# Side-Chain Substitutions at a Nanobody Interface with a SWIM-Type Domain Protein

The target is a SWIM-type domain-containing protein from Gammaproteobacteria, possibly one domain of it: MDEREYQQAREQLNQCPCTFEKAVLSSRCGCVHFQRLNIAEREAAACRSPIAQVRCTQLLHYFYKNAQFALKLSHLSQQLAHAKAMKLQCGGLTGLQAVLQSPQSVKPQVENIDGLITQALNTFDNLEQFPYQKIVKFINHYQVRSK

The starting binder is a nanobody, numbered sequentially along the chain, as the target is: QVQLQESGGGLVMTGGSLRLSCAVSGRTLDYSFIAWFRQAPGKEREFVSGMLWDGGRTYSADSVKDRFTISRDKTKNTVYLQMNSLKPEDTAVYYCAAINPLRATSSDLEDAVKYWGQGTQVTVSS

Predicted structure:
């Protein structure tokens, strides 16, 4: 299957792509809406909820906007785009979890992205009000290839 | 303040086609996800198909994705559901629904609905 045929098949078979695909396919984060797909022997992540997918997409946009200077996103290459995408997705979700956790109940892994976003919305009211200044520190320091 | 009015329901033979319309009026700028649900007698209401008003991304339940197509006409503020190859199990009341996905506190589609239409009956006979 050539690349054009693959991209067409991907669009047809994955109507609701997971915005945090790198996080869930690498098993660094989990989500109740995650569905693993194989399209021509390549992995893809789908989302079972269009509402969750729209929320995730806007959240990732805010991660990007607030991390632009810290990650030097205006000068990315394709290889650096993968590492930067891992920081944005995994570091962003880890940072969001950290700002919501009490010191006595620290979880090292984001186990349910959708539940996390719902909790954050209940705490901060809307996506615009999330504490991105704190979250960006986790994005910037997220270790993609540590050890 | 958002009002949704469905039309186009009726009786149709198995294998036939029908097009439902949902006219959207009121203050709809924030309610950018428009969906169709259906409820058959004795069953829970279920998601059928939905779309984002801007960008045109569409979503359909697996049971209908090969037969039903959702679309919109921005000039008429109307969302359509084209239903082809209809089966008796498609018999239901079809509801139009409006969601603000960025303000929803639930990712469950039905729980996220803020405004419902009155419903339109679709009956598919053998």
């Amino acid at each position: 299957m050539d690349e054009r045929e693959y991209q067409q098949a991907r669009e047809q078979l994955n109507q609701c792509p997971c915005t945090f695909e790198k996080a869930v396919l690498s098993s660094r984060c989990g989500c109740v809406h995650f569905q693993r797909l194989n399209i021509a022997e390549r992995e893809a992540a789908a989302c079972r909820s269009p509402i969750a997918q729209v929320r995730c997409t806007q959240l990732l946009h805010y991660f990007y906007k607030n991390a632009q200077f810290a990650l030097k996103l205006s000068h990315l290459s394709q290889q650096l785009a993968h590492a930067k995408a891992m920081k944005l997705q995994c570091g962003g979700l880890t940072g969001l979890q950290a700002v919501l956790q009490s010191p006595q109940s620290v979880k090292p892994q984001v186990e349910n992205i959708d539940g996390l976003i719902t909790q954050a919305l209940n705490t901060f009211d809307n996506l615009e009000q999330f504490p991105y200044q704190k979250i960006v520190k986790f994005i910037n320091h997220y270790q993609v290839r540590s050890k | 303040q958002v009002q949704l009015q469905e039309s186009g329901g009726g009786l149709v033979m198995t294998g036939g086609s029908l097009r439902l319309s949902c006219a959207v009026s009121g203050r709809t700028l924030d309610y950018s996800f428009i969906a169709w649900f259906r409820q058959a007698p004795g069953k829970e209401r279920e998601f059928v198909s939905g779309m984002l008003w801007d960008g045109g991304r569409t979503y359909s339940a697996d049971s209908v994705k090969d037969r039903f197509t959702i679309s919109r006409d921005k000039t008429k503020n109307t969302v359509y559901l084209q239903m082809n190859s209809l089966k008796p199990e498609d018999t239901a009341v079809y509801y139009c629904a409006a969601i603000n996905p960025l303000r929803a506190t639930s990712s469950d589609l039905e729980d996220a609905v803020k405004y419902w239409g009155q419903g339109t009956q679709v009956t598919v006979s053998s």

Every structure and outcome below, and so every statement about binding, comes from computation and not from measurement.

## Y59K + I99R

This variant changes Tyr59 in CDR2 to lysine and Ile99 in CDR3 to arginine. Predicted binding is much weaker, so the parent stays as it is. In the parent, Tyr59 packs against the target's Cys16 and Pro50 and hydrogen-bonds to its Gln53, while Ile99 packs against the target's Ile51. The model places neither new side chain reliably. Two positive charges probably suit these largely nonpolar contacts poorly, though the pair cannot be separated.

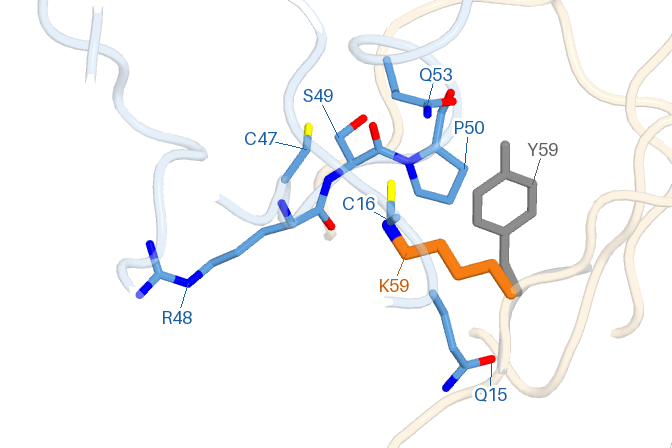
Y59K laid onto the earlier design's pose, near target residues Cys16, Pro50 and Gln53; the old side chain is gray, the new one orange and the target blue. These views use one predicted model apiece and draw its polar contacts as dashes; some don't hold up in repeat predictions, and the text doesn't count them.

## R57Y

Here Arg57 in CDR2 becomes tyrosine. Predicted affinity is lower, and the parent is kept. The arginine side chain hydrogen-bonds to the backbone of the target's Gln15 and packs on its Pro17; the tyrosine holds no steady contact with the target. Because this is a single substitution, the loss belongs to position 57, and the missing arginine contacts are a likely reason.

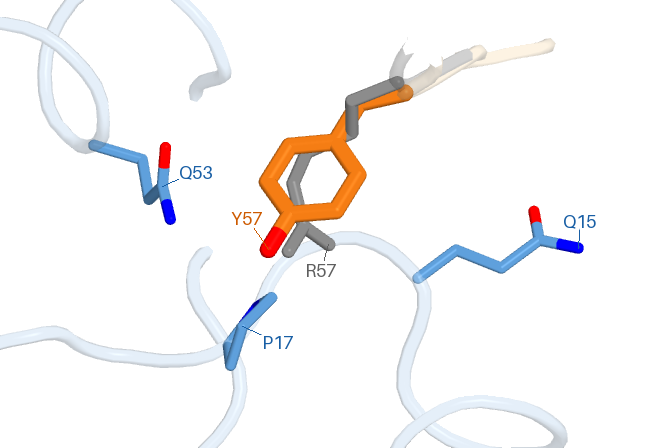
R57Y, with the target's Gln15, Pro17 and Gln53.

## P101I + A104T

Both substitutions are in CDR3: Pro101 becomes isoleucine and Ala104 becomes threonine. Predicted binding is much stronger, and this variant becomes the parent. Ile101 still packs on the target's Val54, though no longer on Ile51. Thr104 keeps its backbone hydrogen bond to the target's Arg55 and now packs on that residue too. Elsewhere, the binder's Tyr31 gains packing on the target's Gln58. The larger side chains may simply cover more of the target, but the two effects are not isolated.

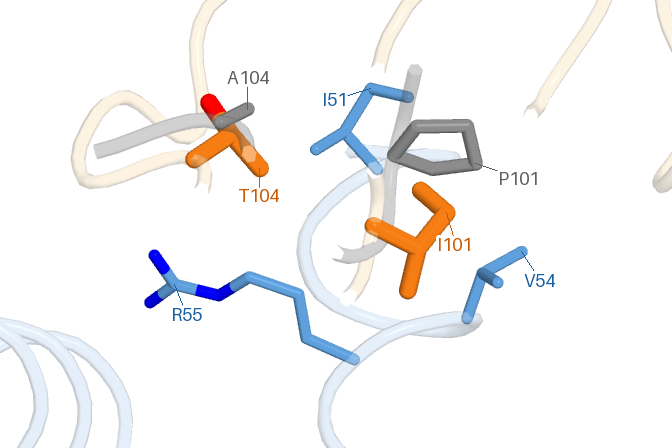
P101I and A104T, with the target's Ile51, Val54 and Arg55.

## R103K + S107D

In CDR3, Arg103 becomes lysine and Ser107 becomes aspartate. Predicted affinity is much lower, and the parent stands. Lys103 keeps the salt bridge to the target's Asp125 and adds packing on Asn126. Ser107, however, had hydrogen bonds to the target's His33 and Asp114, plus one from its backbone to Ser49. Asp107 loses these and forms a salt bridge with the target's Arg55, while sitting close to Asp114. Repulsion between the two negative charges is a plausible cause.

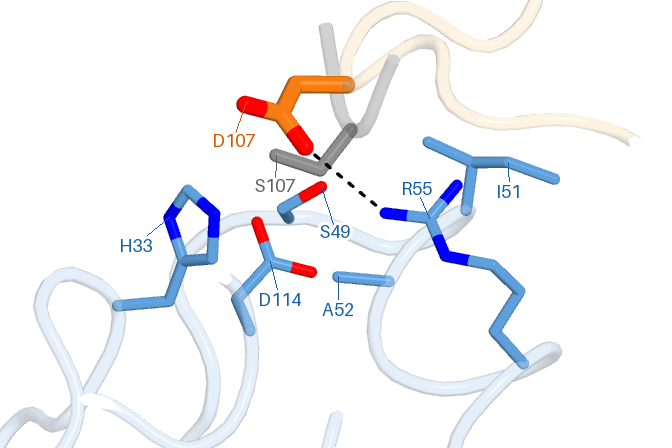
S107D, with the target's His33, Ser49, Arg55 and Asp114.

## S106R

Ser106, in CDR3, is replaced by arginine. Predicted binding is much weaker, so the substitution is not carried forward. Neither side chain does more than graze the target. The differences lie elsewhere: the binder's Tyr31, Phe33 and Arg57 lose packing on the target's Gln58, Ile51 and Pro17, while its Asp54 gains a salt bridge with the target's Lys65. Arginine's bulk may disturb the loop, but the contacts at position 106 do not show this directly.

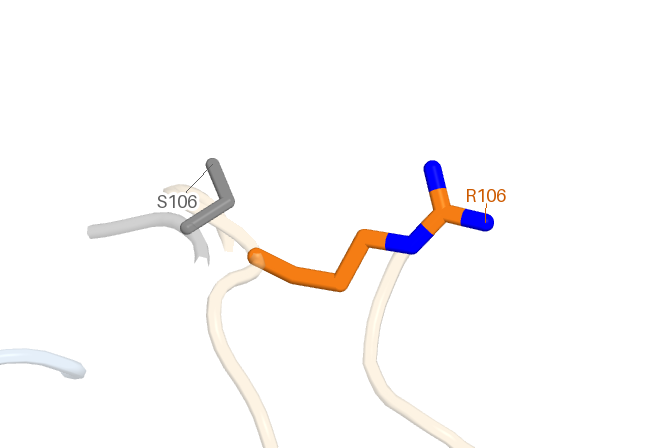
S106R, where no target residue lies close enough to be drawn.

## L52K

In CDR2, Leu52 gives way to lysine. Predicted affinity is higher, and the variant becomes the new parent. Leucine and lysine both pack on the target's Val54, presumably because lysine's long carbon chain can stand in for leucine. That accounts for the contact being kept, not for the improvement. Thr104 and Thr105 of the binder gain packing on the target's Ile51 and Leu121, while two other CDR3 contacts disappear.

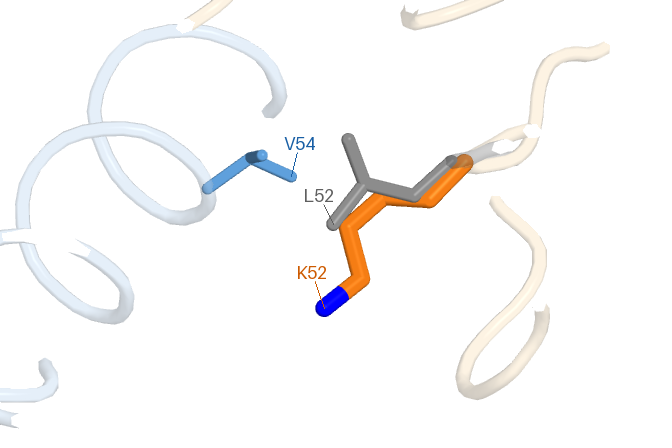
L52K, with the target's Val54.

## L102Q + R103T

Two neighbors in CDR3 change: Leu102 to glutamine and Arg103 to threonine. Predicted binding is essentially unchanged, and the parent is retained. Leu102 packs on the target's Tyr62, Leu127 and Glu128; Gln102 keeps only the Tyr62 packing but adds hydrogen bonds to Tyr62 and to the backbone of Glu128. The backbone pairing with Leu127 survives. Thr103 gives up the salt bridge to the target's Asp125. Polar gains may offset the lost packing and charge pairing.

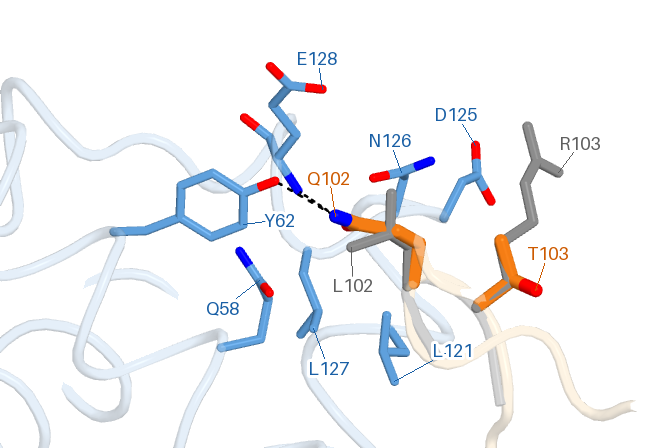
L102Q and R103T, with the target's Tyr62, Asp125, Asn126, Leu127 and Glu128.

## F33V + S107Y

This variant pairs Phe33 to valine in CDR1 with Ser107 to tyrosine in CDR3. Predicted affinity is much lower, and the parent remains. Phe33 packs on the target's Ile51 and Val54; Ser107 hydrogen-bonds to His33 and Asp114 and, through its backbone, to Ser49. Neither replacement is placed reliably. Tyrosine is far bulkier than serine and may not fit here, but the smaller valine could also contribute.

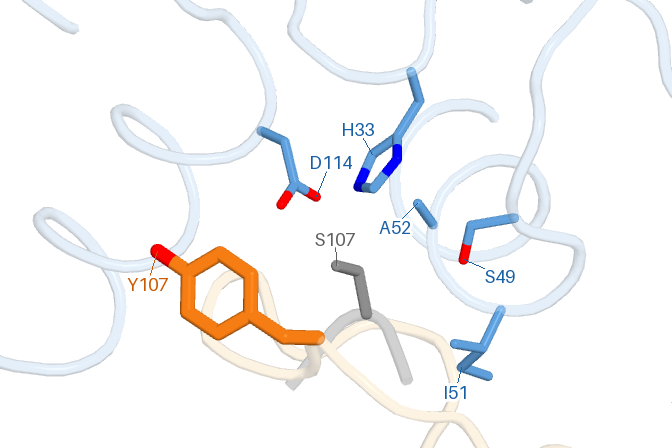
S107Y laid onto the earlier design's pose, near the target's His33, Ser49, Ala52 and Asp114.

## R103T + L109P

Arg103 again becomes threonine, now together with Leu109 to proline, also in CDR3. Predicted binding is stronger, and this variant is the new parent. Thr103 loses the salt bridge to the target's Asp125 but still packs on Asn126. Pro109 keeps packing on the target's Ile51 and drops Pro50, which the binder's framework residue Phe47 now contacts. The charge pair therefore seems dispensable, though which substitution brings the gain is unresolved.

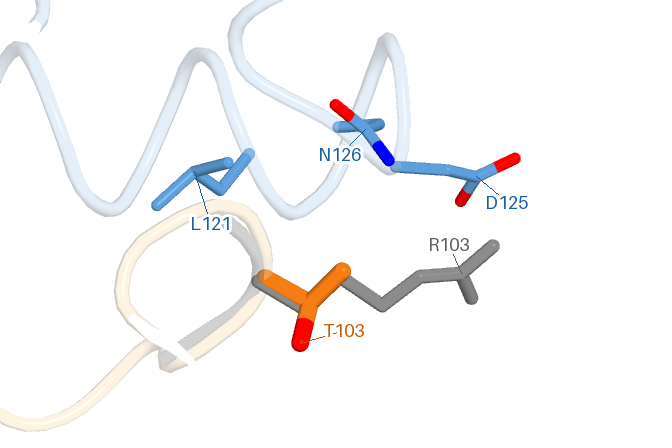
R103T, with the target's Leu121, Asp125 and Asn126.

## T103L + S106P

In CDR3, Thr103 becomes leucine and Ser106 becomes proline. Predicted affinity is much lower, and the parent is unchanged. Thr103 packs on the target's Asn126, while Ser106 only grazes Ile51 and Arg55. Neither new residue is placed reliably. Proline restricts the backbone, which may upset the loop, but leucine beside a polar asparagine could matter as well.

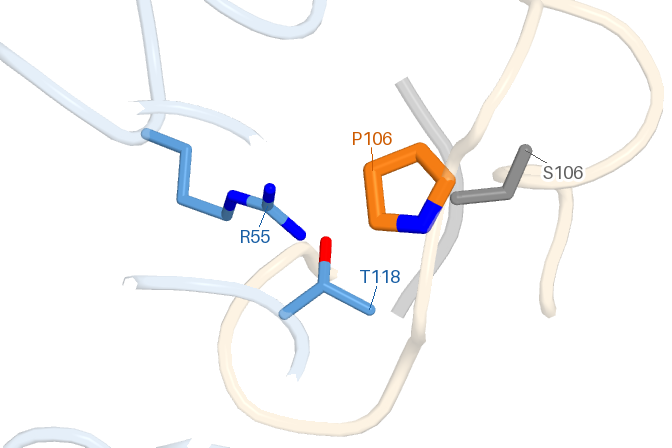
S106P, with the target's Arg55 and Thr118.

## Y31F

Tyr31 in CDR1 loses its hydroxyl group and becomes phenylalanine. Predicted binding is about the same, and the parent is kept. The tyrosine's packing on the target's Gln58 disappears, but the binder's Leu102 takes up contact with that residue, and Ile101 gains packing on Ile51. These shifts may compensate for the loss.

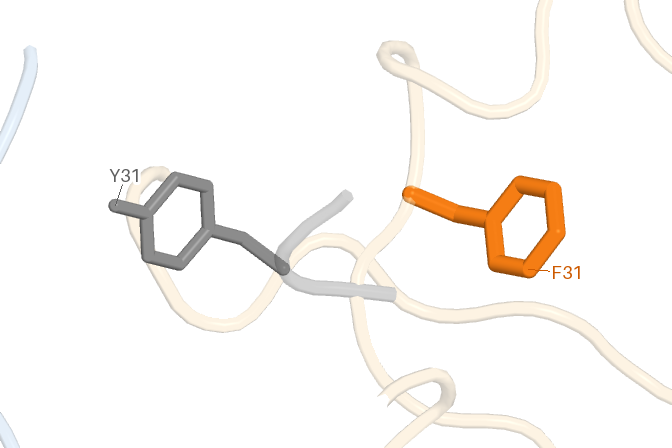
Y31F, with the old binder laid onto the new pose and no target residue close enough to be drawn.

## T103L + T105Y

Thr103 becomes leucine once more, this time with Thr105 to tyrosine, both in CDR3. Predicted binding is much weaker, and neither substitution is adopted. The parent's Thr103 packs on the target's Asn126, and the backbone of Thr105 hydrogen-bonds to Thr118. The model places neither replacement reliably. Added bulk at two nearby sites may be too much for the loop; the shares of each remain unknown.

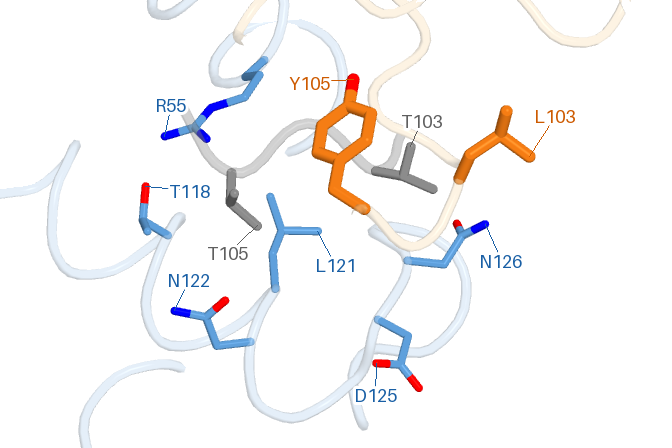
T105Y and T103L laid onto the earlier design's pose, near the target's Thr118, Leu121, Asn122 and Asn126.

## T58K + S106P

Thr58 in CDR2 becomes lysine, and Ser106 in CDR3 becomes proline. Predicted affinity is much lower, so the parent stays. Both original residues touch the target only lightly, and both replacements lack steady contact. Other contacts go too: Tyr31 with the target's Gln58, Thr103 with Asn126, and the hydrogen bond from Ser107 to His33. A stiffer loop at Pro106 could explain this, but Lys58 is not ruled out.

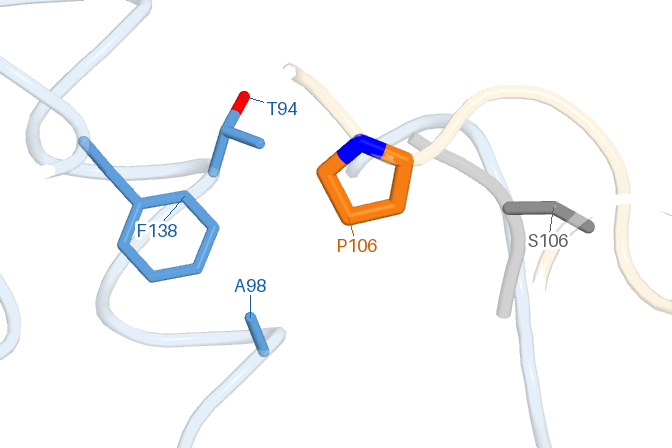
S106P, with the old binder laid onto the new pose and the target's Thr94, Ala98 and Phe138 drawn.

## T105L

Thr105 in CDR3 changes to leucine on its own. Predicted affinity is essentially the same, and the parent is retained. The backbone hydrogen bond to the target's Thr118 persists, and Leu105 adds packing on Thr118 and Leu121. The extra nonpolar contact brings no predicted benefit, and the contacts do not say why.

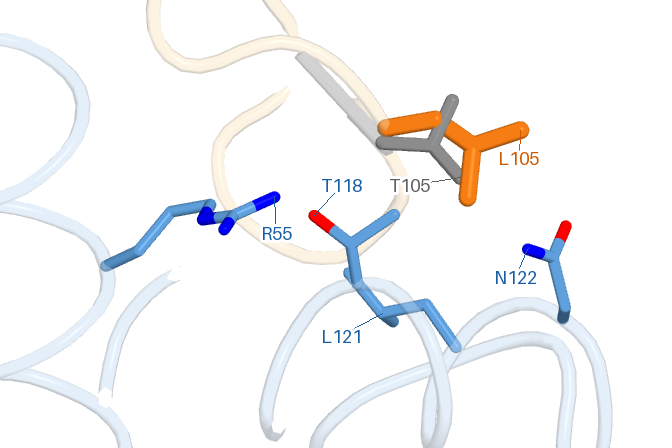
T105L, with the target's Arg55, Thr118, Leu121 and Asn122.

## Y59T + I99M

Tyr59 in CDR2 becomes threonine, and Ile99 in CDR3 becomes methionine. Predicted binding is much weaker, and the parent holds. Tyr59 now packs on the target's Cys16, Pro50, Gln53 and Val54 and hydrogen-bonds to Gln53; Ile99 packs on Ile51. Neither new side chain is placed reliably. Threonine lacks the broad aromatic ring that spans those contacts, a likely but unisolated cause.

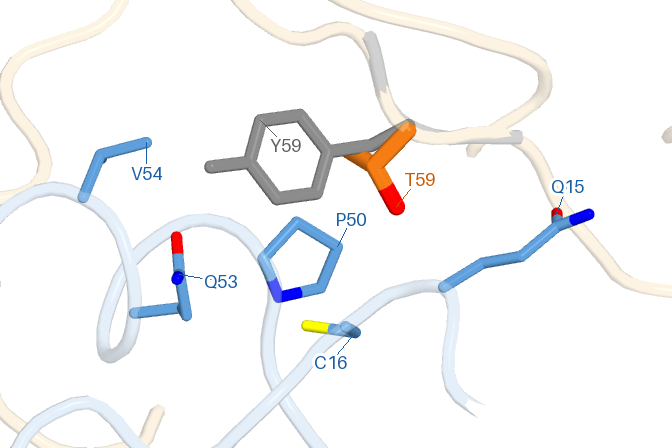
Y59T laid onto the earlier design's pose, near the target's Cys16, Pro50, Gln53 and Val54.

## S32Y

Ser32 in CDR1 becomes tyrosine. Predicted affinity barely moves, and the parent is kept. Neither residue makes steady contact with the target, which fits the lack of effect.

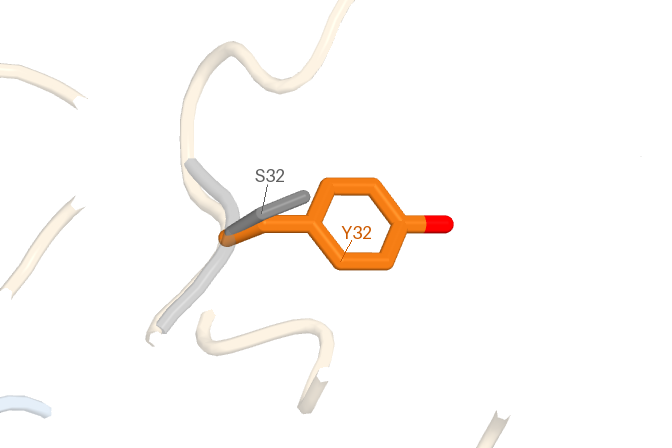
S32Y, where no target residue lies close enough to be drawn.

## T105Y + S106T

In CDR3, Thr105 becomes tyrosine and Ser106 becomes threonine. Predicted binding is weaker, and the parent is left unchanged. Tyr105 keeps the backbone hydrogen bond to the target's Thr118 and packs on Leu121 and Asn122; Thr106 still only grazes the target. Meanwhile, the binder's Ser107 and Ala112 lose packing on the target's His33 and Ile51. Added bulk may shift the loop at the expense of these contacts.

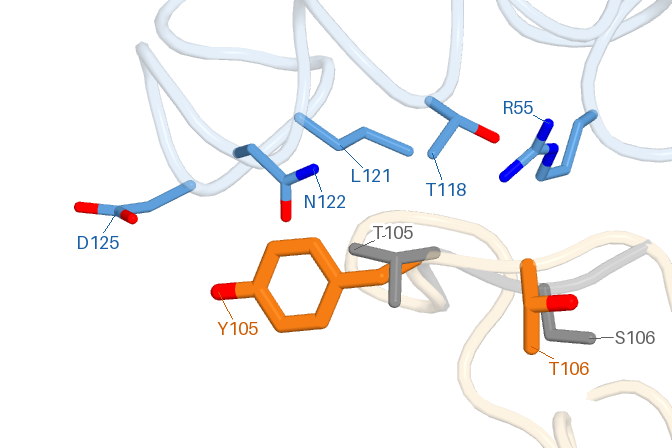
T105Y and S106T, with the target's Thr118, Leu121 and Asn122.

## The final design

The best design overall carries L52K, P101I, R103T, A104T and L109P, and its predicted affinity is much higher than that of the starting nanobody: QVQLQESGGGLVMTGGSLRLSCAVSGRTLDYSFIAWFRQAPGKEREFVSGMKWDGGRTYSADSVKDRFTISRDKTKNTVYLQMNSLKPEDTAVYYCAAINILTTTSSDPEDAVKYWGQGTQVTVSS

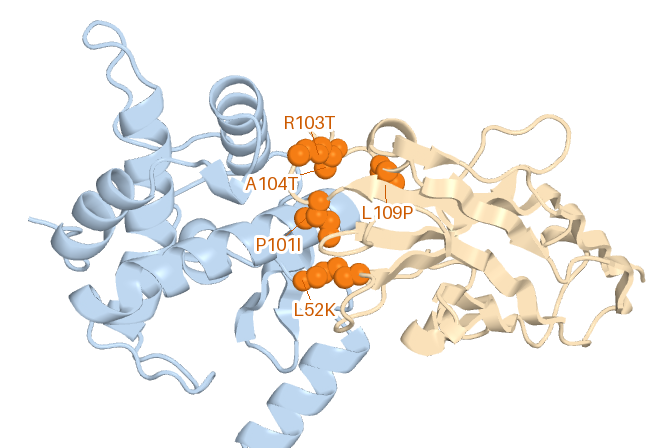
The whole final complex, with the target pale blue, the binder pale orange and the side chains that differ from the start shown as orange spheres.

## What this target wants from a binder

The predictions favor a nonpolar center around the target's Pro50, Ile51 and Val54. Binder positions 33, 59, 99, 101 and 109 carry it. Phenylalanine at 33, tyrosine at 59 and isoleucine at 99 are the choices to keep: every variant that changes them is predicted much weaker, though always with two substitutions together. Isoleucine at 101 and proline at 109 belong to improved pairs, so their own shares are uncertain. Lysine at 52 is better supported, having been tested alone.

Around this center, polar contacts matter. Arginine at 57 is favored over tyrosine in a direct test. Serine at 107, small and able to hydrogen-bond, suits the surroundings of the target's His33, Ser49 and Asp114; aspartate and tyrosine there both appear in much weaker variants, each with a partner. Threonine at 104 packs on the target's Arg55, again within an improved pair.

Other positions are more tolerant. Phenylalanine at 31, tyrosine at 32 and leucine at 105 change little, as does glutamine at 102 when paired with threonine at 103. That threonine is acceptable without a salt bridge to the target's Asp125, whereas leucine at 103 appears only in much weaker pairs.

The main thing to avoid is disturbing position 106. Serine barely contacts the target there, yet arginine alone is predicted much weaker, and the proline and threonine variants also fall, with partners that may share the blame. A residue can matter for what it allows its neighbors to do, and new contacts alone do not ensure stronger predicted binding.